# Nanobody variants against a tetracyclin repressor-like protein

The target is the Tetracyclin repressor-like C-terminal domain-containing protein from Actinomycetota.

Target sequence: MLDSEQRRTFAALADVLIPASGPMPSATAAGVPEALIDQVLGYRPDLAETFAGAVASCAGQGPEAALDELAARRPDQFQALTLLTAGAYFLSPQVKSALPYDSPPRAAHDDTDAYVDMLVDVVERGFPTA

Starting nanobody, numbered sequentially along its chain: EVQLVESGGGLVQPGRSLTLSCAASGFTHSIFIMGWYRQAPGKQRELVAAIPGDRTNYADSVKGRFTISRDNAKNSIYLQMNSLRPEDTALYYCARGSILDISNVGVWGQGTQVTVSS

A model of the two together, with the target as the first chain:
Amino acid sequence: MLDSEQRRTFAALADVLIPASGPMPSATAAGVPEALIDQVLGYRPDLAETFAGAVASCAGQGPEAALDELAARRPDQFQALTLLTAGAYFLSPQVKSALPYDSPPRAAHDDTDAYVDMLVDVVERGFPTA
Amino acid sequence: EVQLVESGGGLVQPGRSLTLSCAASGFTHSIFIMGWYRQAPGKQRELVAAIPGDRTNYADSVKGRFTISRDNAKNSIYLQMNSLRPEDTALYYCARGSILDISNVGVWGQGTQVTVSS
Repeated sequence: MLDSEQRRTFAALADVLIPASGPMPSATAAGVPEALIDQVLGYRPDLAETFAGAVASCAGQGPEAALDELAARRPDQFQALTLLTAGAYFLSPQVKSALPYDSPPRAAHDDTDAYVDMLVDVVERGFPTA
Repeated sequence: EVQLVESGGGLVQPGRSLTLSCAASGFTHSIFIMGWYRQAPGKQRELVAAIPGDRTNYADSVKGRFTISRDNAKNSIYLQMNSLRPEDTALYYCARGSILDISNVGVWGQGTQVTVSS
């Protein structure tokens, strides 16, 4: 469970990773740093420590610089951060209603690889020709 | 200070080729989905190409003629434009999307003009 300071740090990182644009909300507007991230951490307890480490490593820095350094120095922590952020984002009812196509997520609490596959599908379909 | 700087635009004849470059600074470009948009006079900005990770996606109107690529060592993204047509005339923008979708553009470049004219 993230404490209040960890949650504030994570919120800043999440908005760099998933900013608002057009019909799509930012990560914070979608509710990611609140209940949604806690749900995803419950689904992936195997990644919870790595995720917490990622957030802690980014404390006290500008979020752009922190993410760039984290990706370079701790790719395992960066991967956990991005995967769980994306997973939480797609749980948001606001995000589901804003998607350009109705692609219900797989049972995310059952399959982390399904998060990755869903991310790839969303990216490809966000392009008009895919 | 996060920046995208496009270059390589210009005036070219139909059927010729042009390569656009986008230099990224203040972040590592491979973290995000990167892409190219264009805006012709009087039209809405439209997505041309995206490079999510090691994959590439293209608009139907440019598929087979344009190739997006990246050079991680130079922190740069490229758009190779072959068989250019007058309808490709537009201001071309490099864009940093989210980790999820190129449509979540958080950073835009200033644009580079491509004009295809006899």

All structures and effects on binding described here are inferred by computation, not observed in experiments.

## CDR1 and CDR3 around target residues 16 to 19

The first variant carries F32A, which trims a CDR1 ring that rests against the target's Val16. The change is predicted to destabilize the complex greatly. No reliable binding position emerges for the variant, probably because alanine is too small to cover the nonpolar surface that the ring buries.

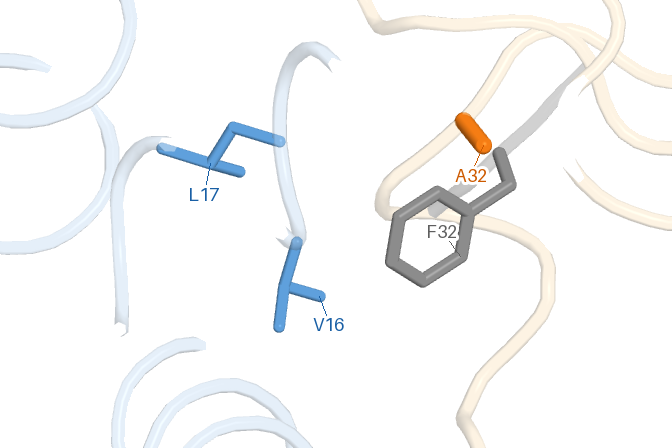
F32A beside target Val16 and Leu17, with the old side chain in gray, the new one in orange and the target's residues in blue. These views use one predicted model apiece and draw its polar contacts as dashes; some don't hold up in repeat predictions, and the text doesn't count them.

S98N alters a CDR3 serine that only grazes target Leu17, Ile18 and Pro19. This variant is a much poorer predicted binder than the parent sequence, meaning the best design so far. Its placement is uncertain, but asparagine's larger amide may not fit so close to this stretch of the target.

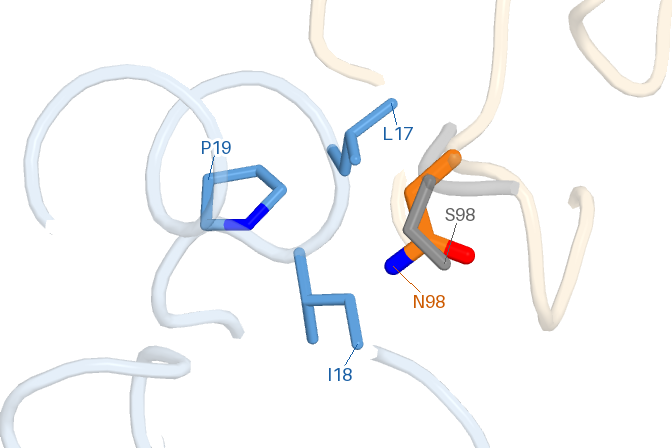
S98N with target Leu17, Ile18 and Pro19.

F32I/L100E changes both the ring on target Val16 and a CDR3 leucine that sits among target Ile18, Ala86, Tyr89 and Phe90. The pair is expected to reduce affinity sharply, and it yields no dependable model of the complex. Burying a carboxylate among hydrophobic side chains is usually costly, though the loss of the ring could also be responsible.

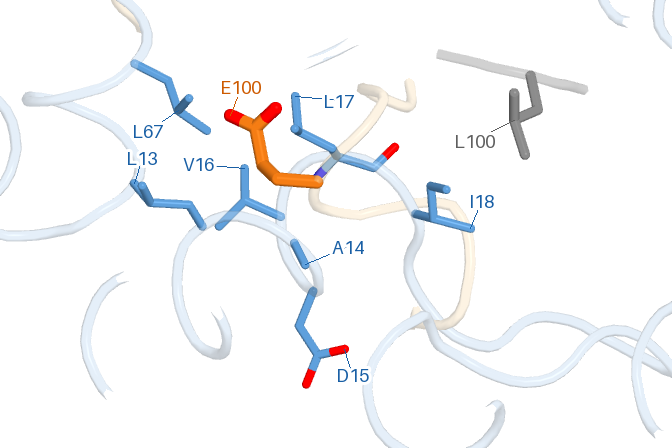
L100E, overlaid on the parent's pose, with target residues Leu13 through Ile18 and Leu67.

G106K puts lysine in place of a CDR3 glycine that brushes target Pro19. The result is a far poorer predicted binder with no well-defined position on the target. There may be no room for a long, charged side chain, or the loop may need backbone angles that glycine adopts most easily.

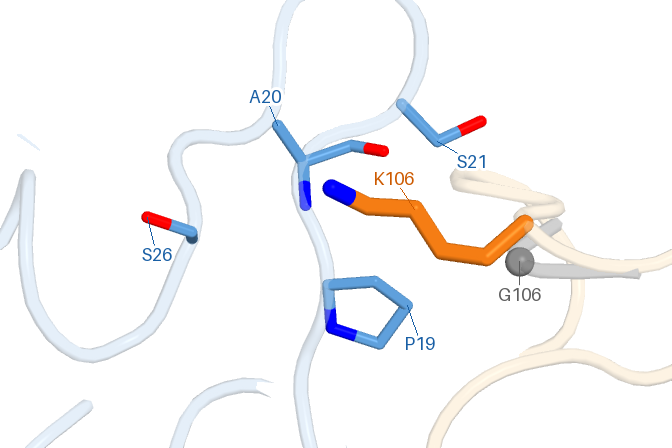
G106K, overlaid on the parent's pose, with target Pro19, Ala20, Ser21 and Ser26.

## CDR2 at the edge of the interface

N57Y replaces a CDR2 asparagine that has no lasting contact with the target. Predicted affinity is essentially unchanged, and the starting design remains the parent sequence. The nanobody shifts and the tyrosine skims target Pro105, apparently burying too little surface to matter.

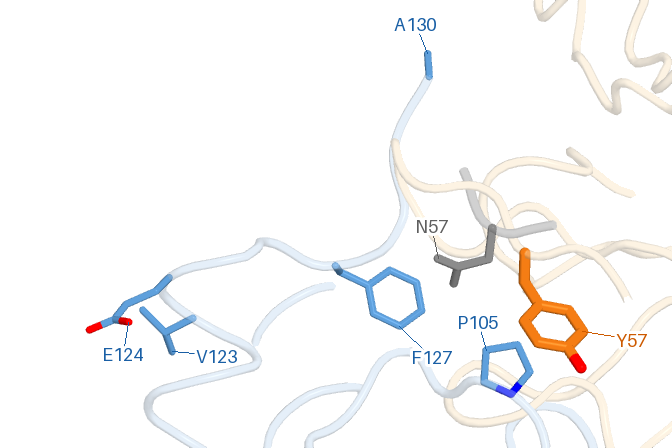
N57Y with target Pro105, Val123, Glu124 and Phe127.

## The CDR3 hydrophobic contacts and the CDR1 flank

L100I exchanges the leucine lying against target Ile18, Ala86, Tyr89 and Phe90 for its isomer. The change is predicted to stabilize the complex greatly, and it becomes part of the parent sequence. Ile100 keeps those partners and adds target Met118. As the nanobody shifts, its Arg55 forms a salt bridge with target Asp117 and its Asn104 settles against target Pro19. Isoleucine branches at the beta carbon, next to the backbone, which may suit this hydrophobic pocket or steady the loop.

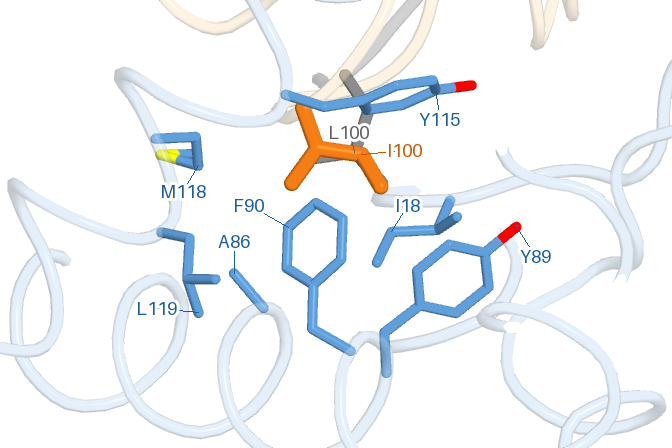
L100I among target Ile18, Ala86, Tyr89, Phe90 and Met118.

I99F enlarges the neighboring CDR3 residue, which contacts target Leu17, Ile18 and Thr82 and makes a backbone-to-backbone hydrogen bond with Leu17. Affinity is expected to fall steeply. Phe99 retains all these interactions and also reaches target Ala86, while the nanobody shifts. The contacts alone do not explain the loss, although fitting in a rigid ring could strain the surrounding interface.

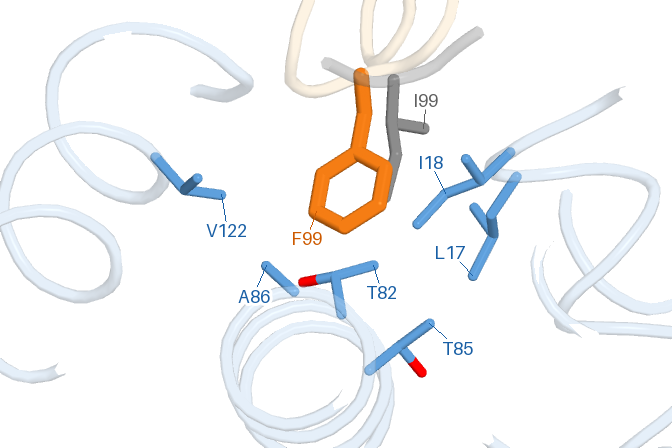
I99F with target Leu17, Ile18, Thr82 and Ala86.

In CDR1, F27R replaces a phenylalanine in faint contact with target Asp68. The variant is a poorer predicted binder. Arg27 lies against Asp68 and forms both a salt bridge and a backbone hydrogen bond with it. However, the nanobody moves, so that its Arg55 loses target Asp117 and its Asn104 no longer presses on target Pro19. The local gain seems to be outweighed by costs elsewhere.

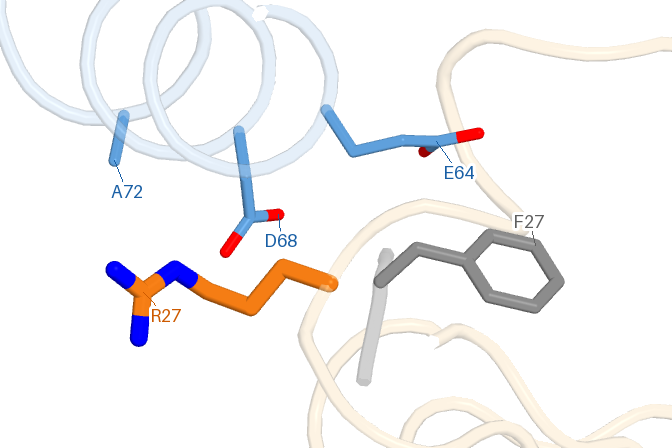
F27R with target Glu64, Asp68 and Ala72.

I100Y puts an aromatic ring where the nanobody's isoleucine meets target Ile18, Ala86, Tyr89, Phe90 and Met118. This is predicted to destabilize the complex severely. The variant cannot be placed with confidence, which suggests that tyrosine is too bulky, or its hydroxyl too polar, for the pocket.

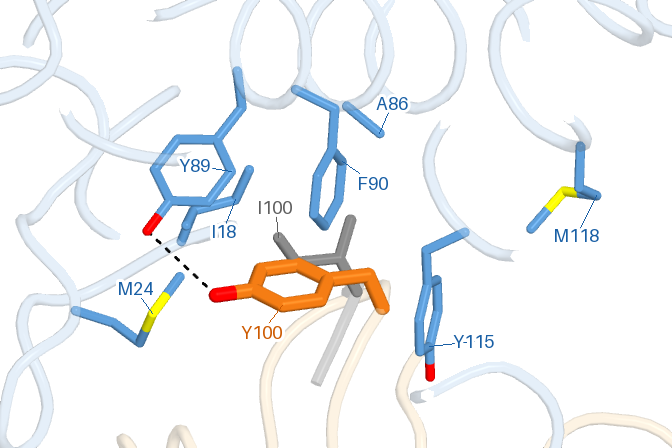
I100Y with target Ile18, Ala86, Tyr89, Phe90 and Met118.

I99L moves the branch point of the CDR3 side chain that rests on target Leu17, Ile18 and Thr82. The change is expected to reduce affinity. Leu99 touches the same residues, but the backbone hydrogen bond to Leu17 disappears and the nanobody adopts a different pose. Taken with I99F, this suggests that a compact, beta-branched residue helps align the two backbones.

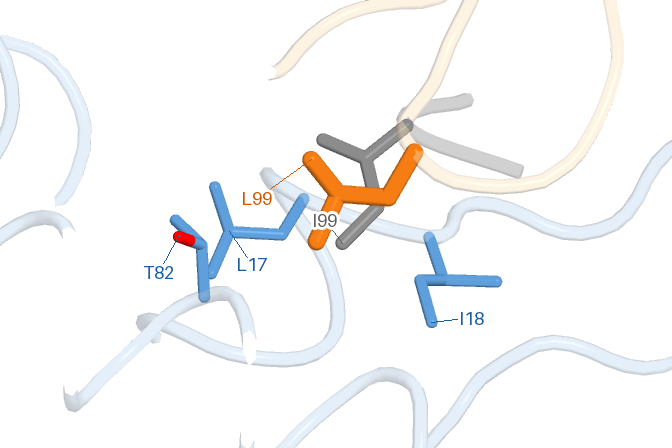
I99L beside target Leu17, Ile18 and Thr82.

I100V shortens by one carbon the isoleucine held among target Ile18, Ala86, Tyr89, Phe90 and Met118. The variant is a better predicted binder and becomes the parent sequence. Val100 gives up Met118 but keeps the rest. In the shifted complex, the nanobody's Asn104 gains a hydrogen bond to target Tyr89, while its Arg55 loses the salt bridge to target Asp117. Neither Met118 nor that bridge therefore appears essential. Beta branching, which valine and isoleucine share, more plausibly explains their advantage over leucine.

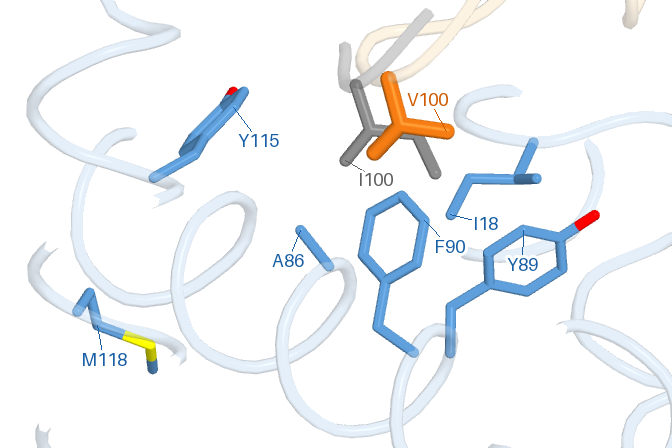
I100V among target Ile18, Ala86, Tyr89, Phe90 and Met118.

## CDR positions around the central patch

D101H changes a CDR3 aspartate that has no consistent partner on the target. The predicted stability of the complex stays about the same, so the change is not kept. His101 leans on target Val122, and the nanobody's Arg55 meets target Glu124 in a salt bridge. These additions may be too exposed to solvent to contribute much.

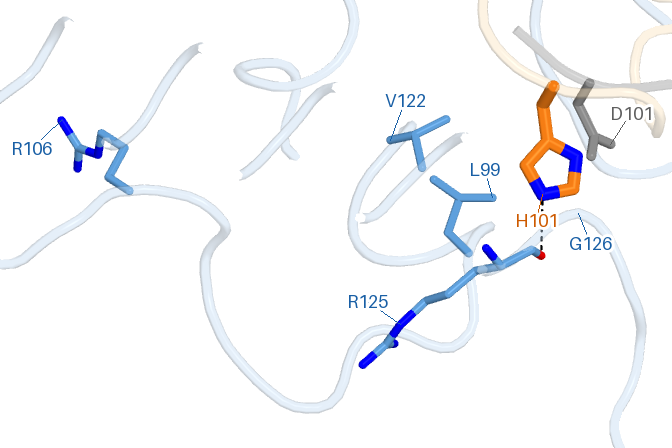
D101H with target Leu99, Arg106, Val122 and Arg125.

I33L alters a CDR1 residue that makes no persistent contact with the target. It is predicted to destabilize the complex. Leu33 just reaches target Arg125, but the nanobody shifts, parting its Ile31 from target Ala71 and breaking the hydrogen bond from its Asn104 to target Tyr89. Ile33 may act indirectly, by supporting the loops that do touch the target.

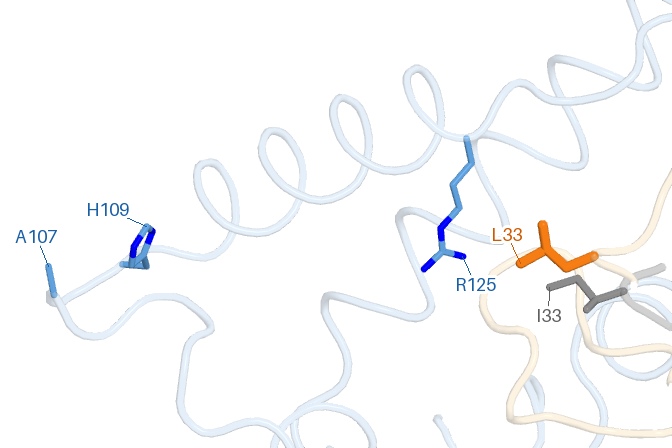
I33L with target Ala107, His109 and Arg125.

I33V/P52S changes the same isoleucine along with a CDR2 proline, neither of which holds a steady contact with the target. Together they are expected to reduce affinity. Both new residues graze target Val123, and in the shifted pose the nanobody's Leu47, Ala50 and Arg55 meet target Gly126, Phe127 and Val120, respectively. Its Ile31 again loses target Ala71. Weaker support for CDR1 or a more flexible CDR2 could be the cause, but the two changes cannot be separated.

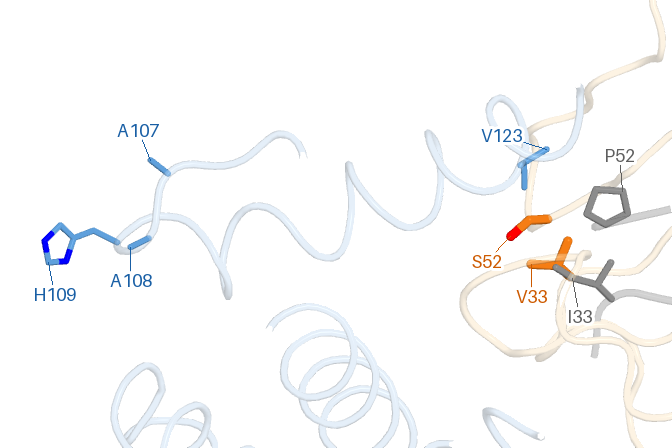
I33V/P52S with target Ala107, Ala108, His109 and Val123.

N57E/D101F replaces the CDR2 asparagine and the CDR3 aspartate, both without regular target partners. The combination is expected to enhance affinity, and both changes are kept. With a shift in pose, Glu57 lies against target Arg106, and Phe101 nestles among target Met24, Tyr89, Phe90 and Leu99. The ring plausibly extends the hydrophobic patch around the nanobody's Val100, while glutamate may complement the arginine's charge. Neither change is tested alone, so the credit cannot be divided.

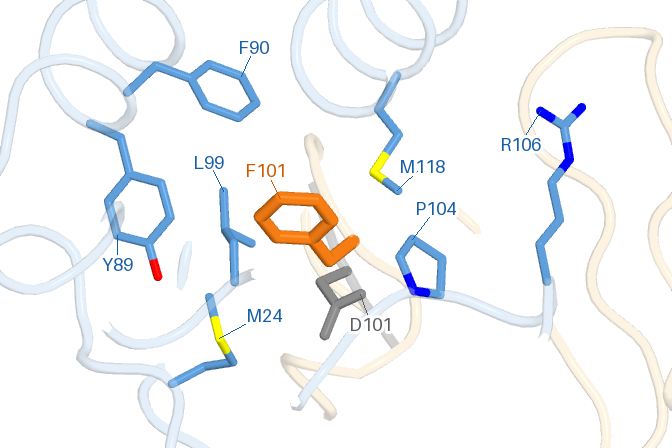
D101F among target Met24, Tyr89, Phe90 and Leu99.

## The interface as a whole

The best design overall carries N57E/L100V/D101F relative to the start. It is a much better predicted binder than the starting nanobody, and its interface is modelled with confidence.

Final sequence: EVQLVESGGGLVQPGRSLTLSCAASGFTHSIFIMGWYRQAPGKQRELVAAIPGDRTEYADSVKGRFTISRDNAKNSIYLQMNSLRPEDTALYYCARGSIVFISNVGVWGQGTQVTVSS

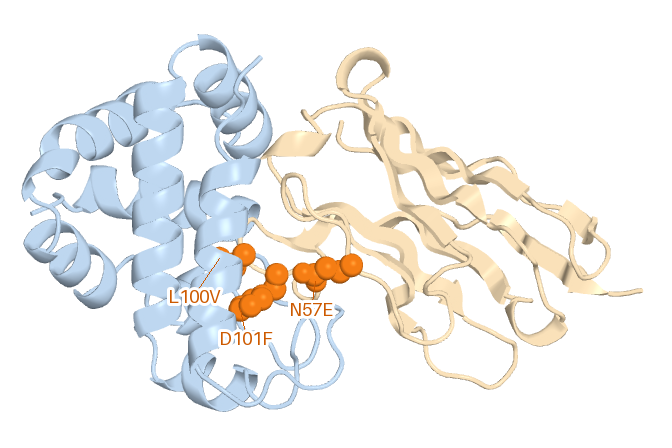
The whole final complex, with the target in pale blue, the nanobody in pale orange and the side chains of N57E/L100V/D101F as orange spheres.

The predictions favor a binder whose CDR3 fits closely against the hydrophobic surface around target Ile18, Ala86, Tyr89 and Phe90. Binder position 99 does best with isoleucine, its backbone bonded to target Leu17, and position 100 with a small beta-branched residue, valine ahead of isoleucine. Phe101 and Glu57 are favored as a pair. Binder residues 103 to 105 add hydrogen bonds to target Pro19, Ser21 and Tyr89, though no variant tests them.

In CDR1, the predictions favor keeping the Phe32 ring on target Val16 and Leu17, along with Phe27 and Ile33. Nearby, the binder's Thr28 hydrogen-bonds to target Asp68, its Ile31 rests on target Ala71 and Phe78, and its CDR3 Arg96 pairs with target Glu64, all likewise untested.

The predictions argue against leucine or aromatic rings at binder positions 99 and 100, asparagine in place of Ser98, lysine in place of Gly106 and, less certainly, a charge at position 100. An added contact is not enough by itself, and it seems to help only when the fit of the central loops is preserved.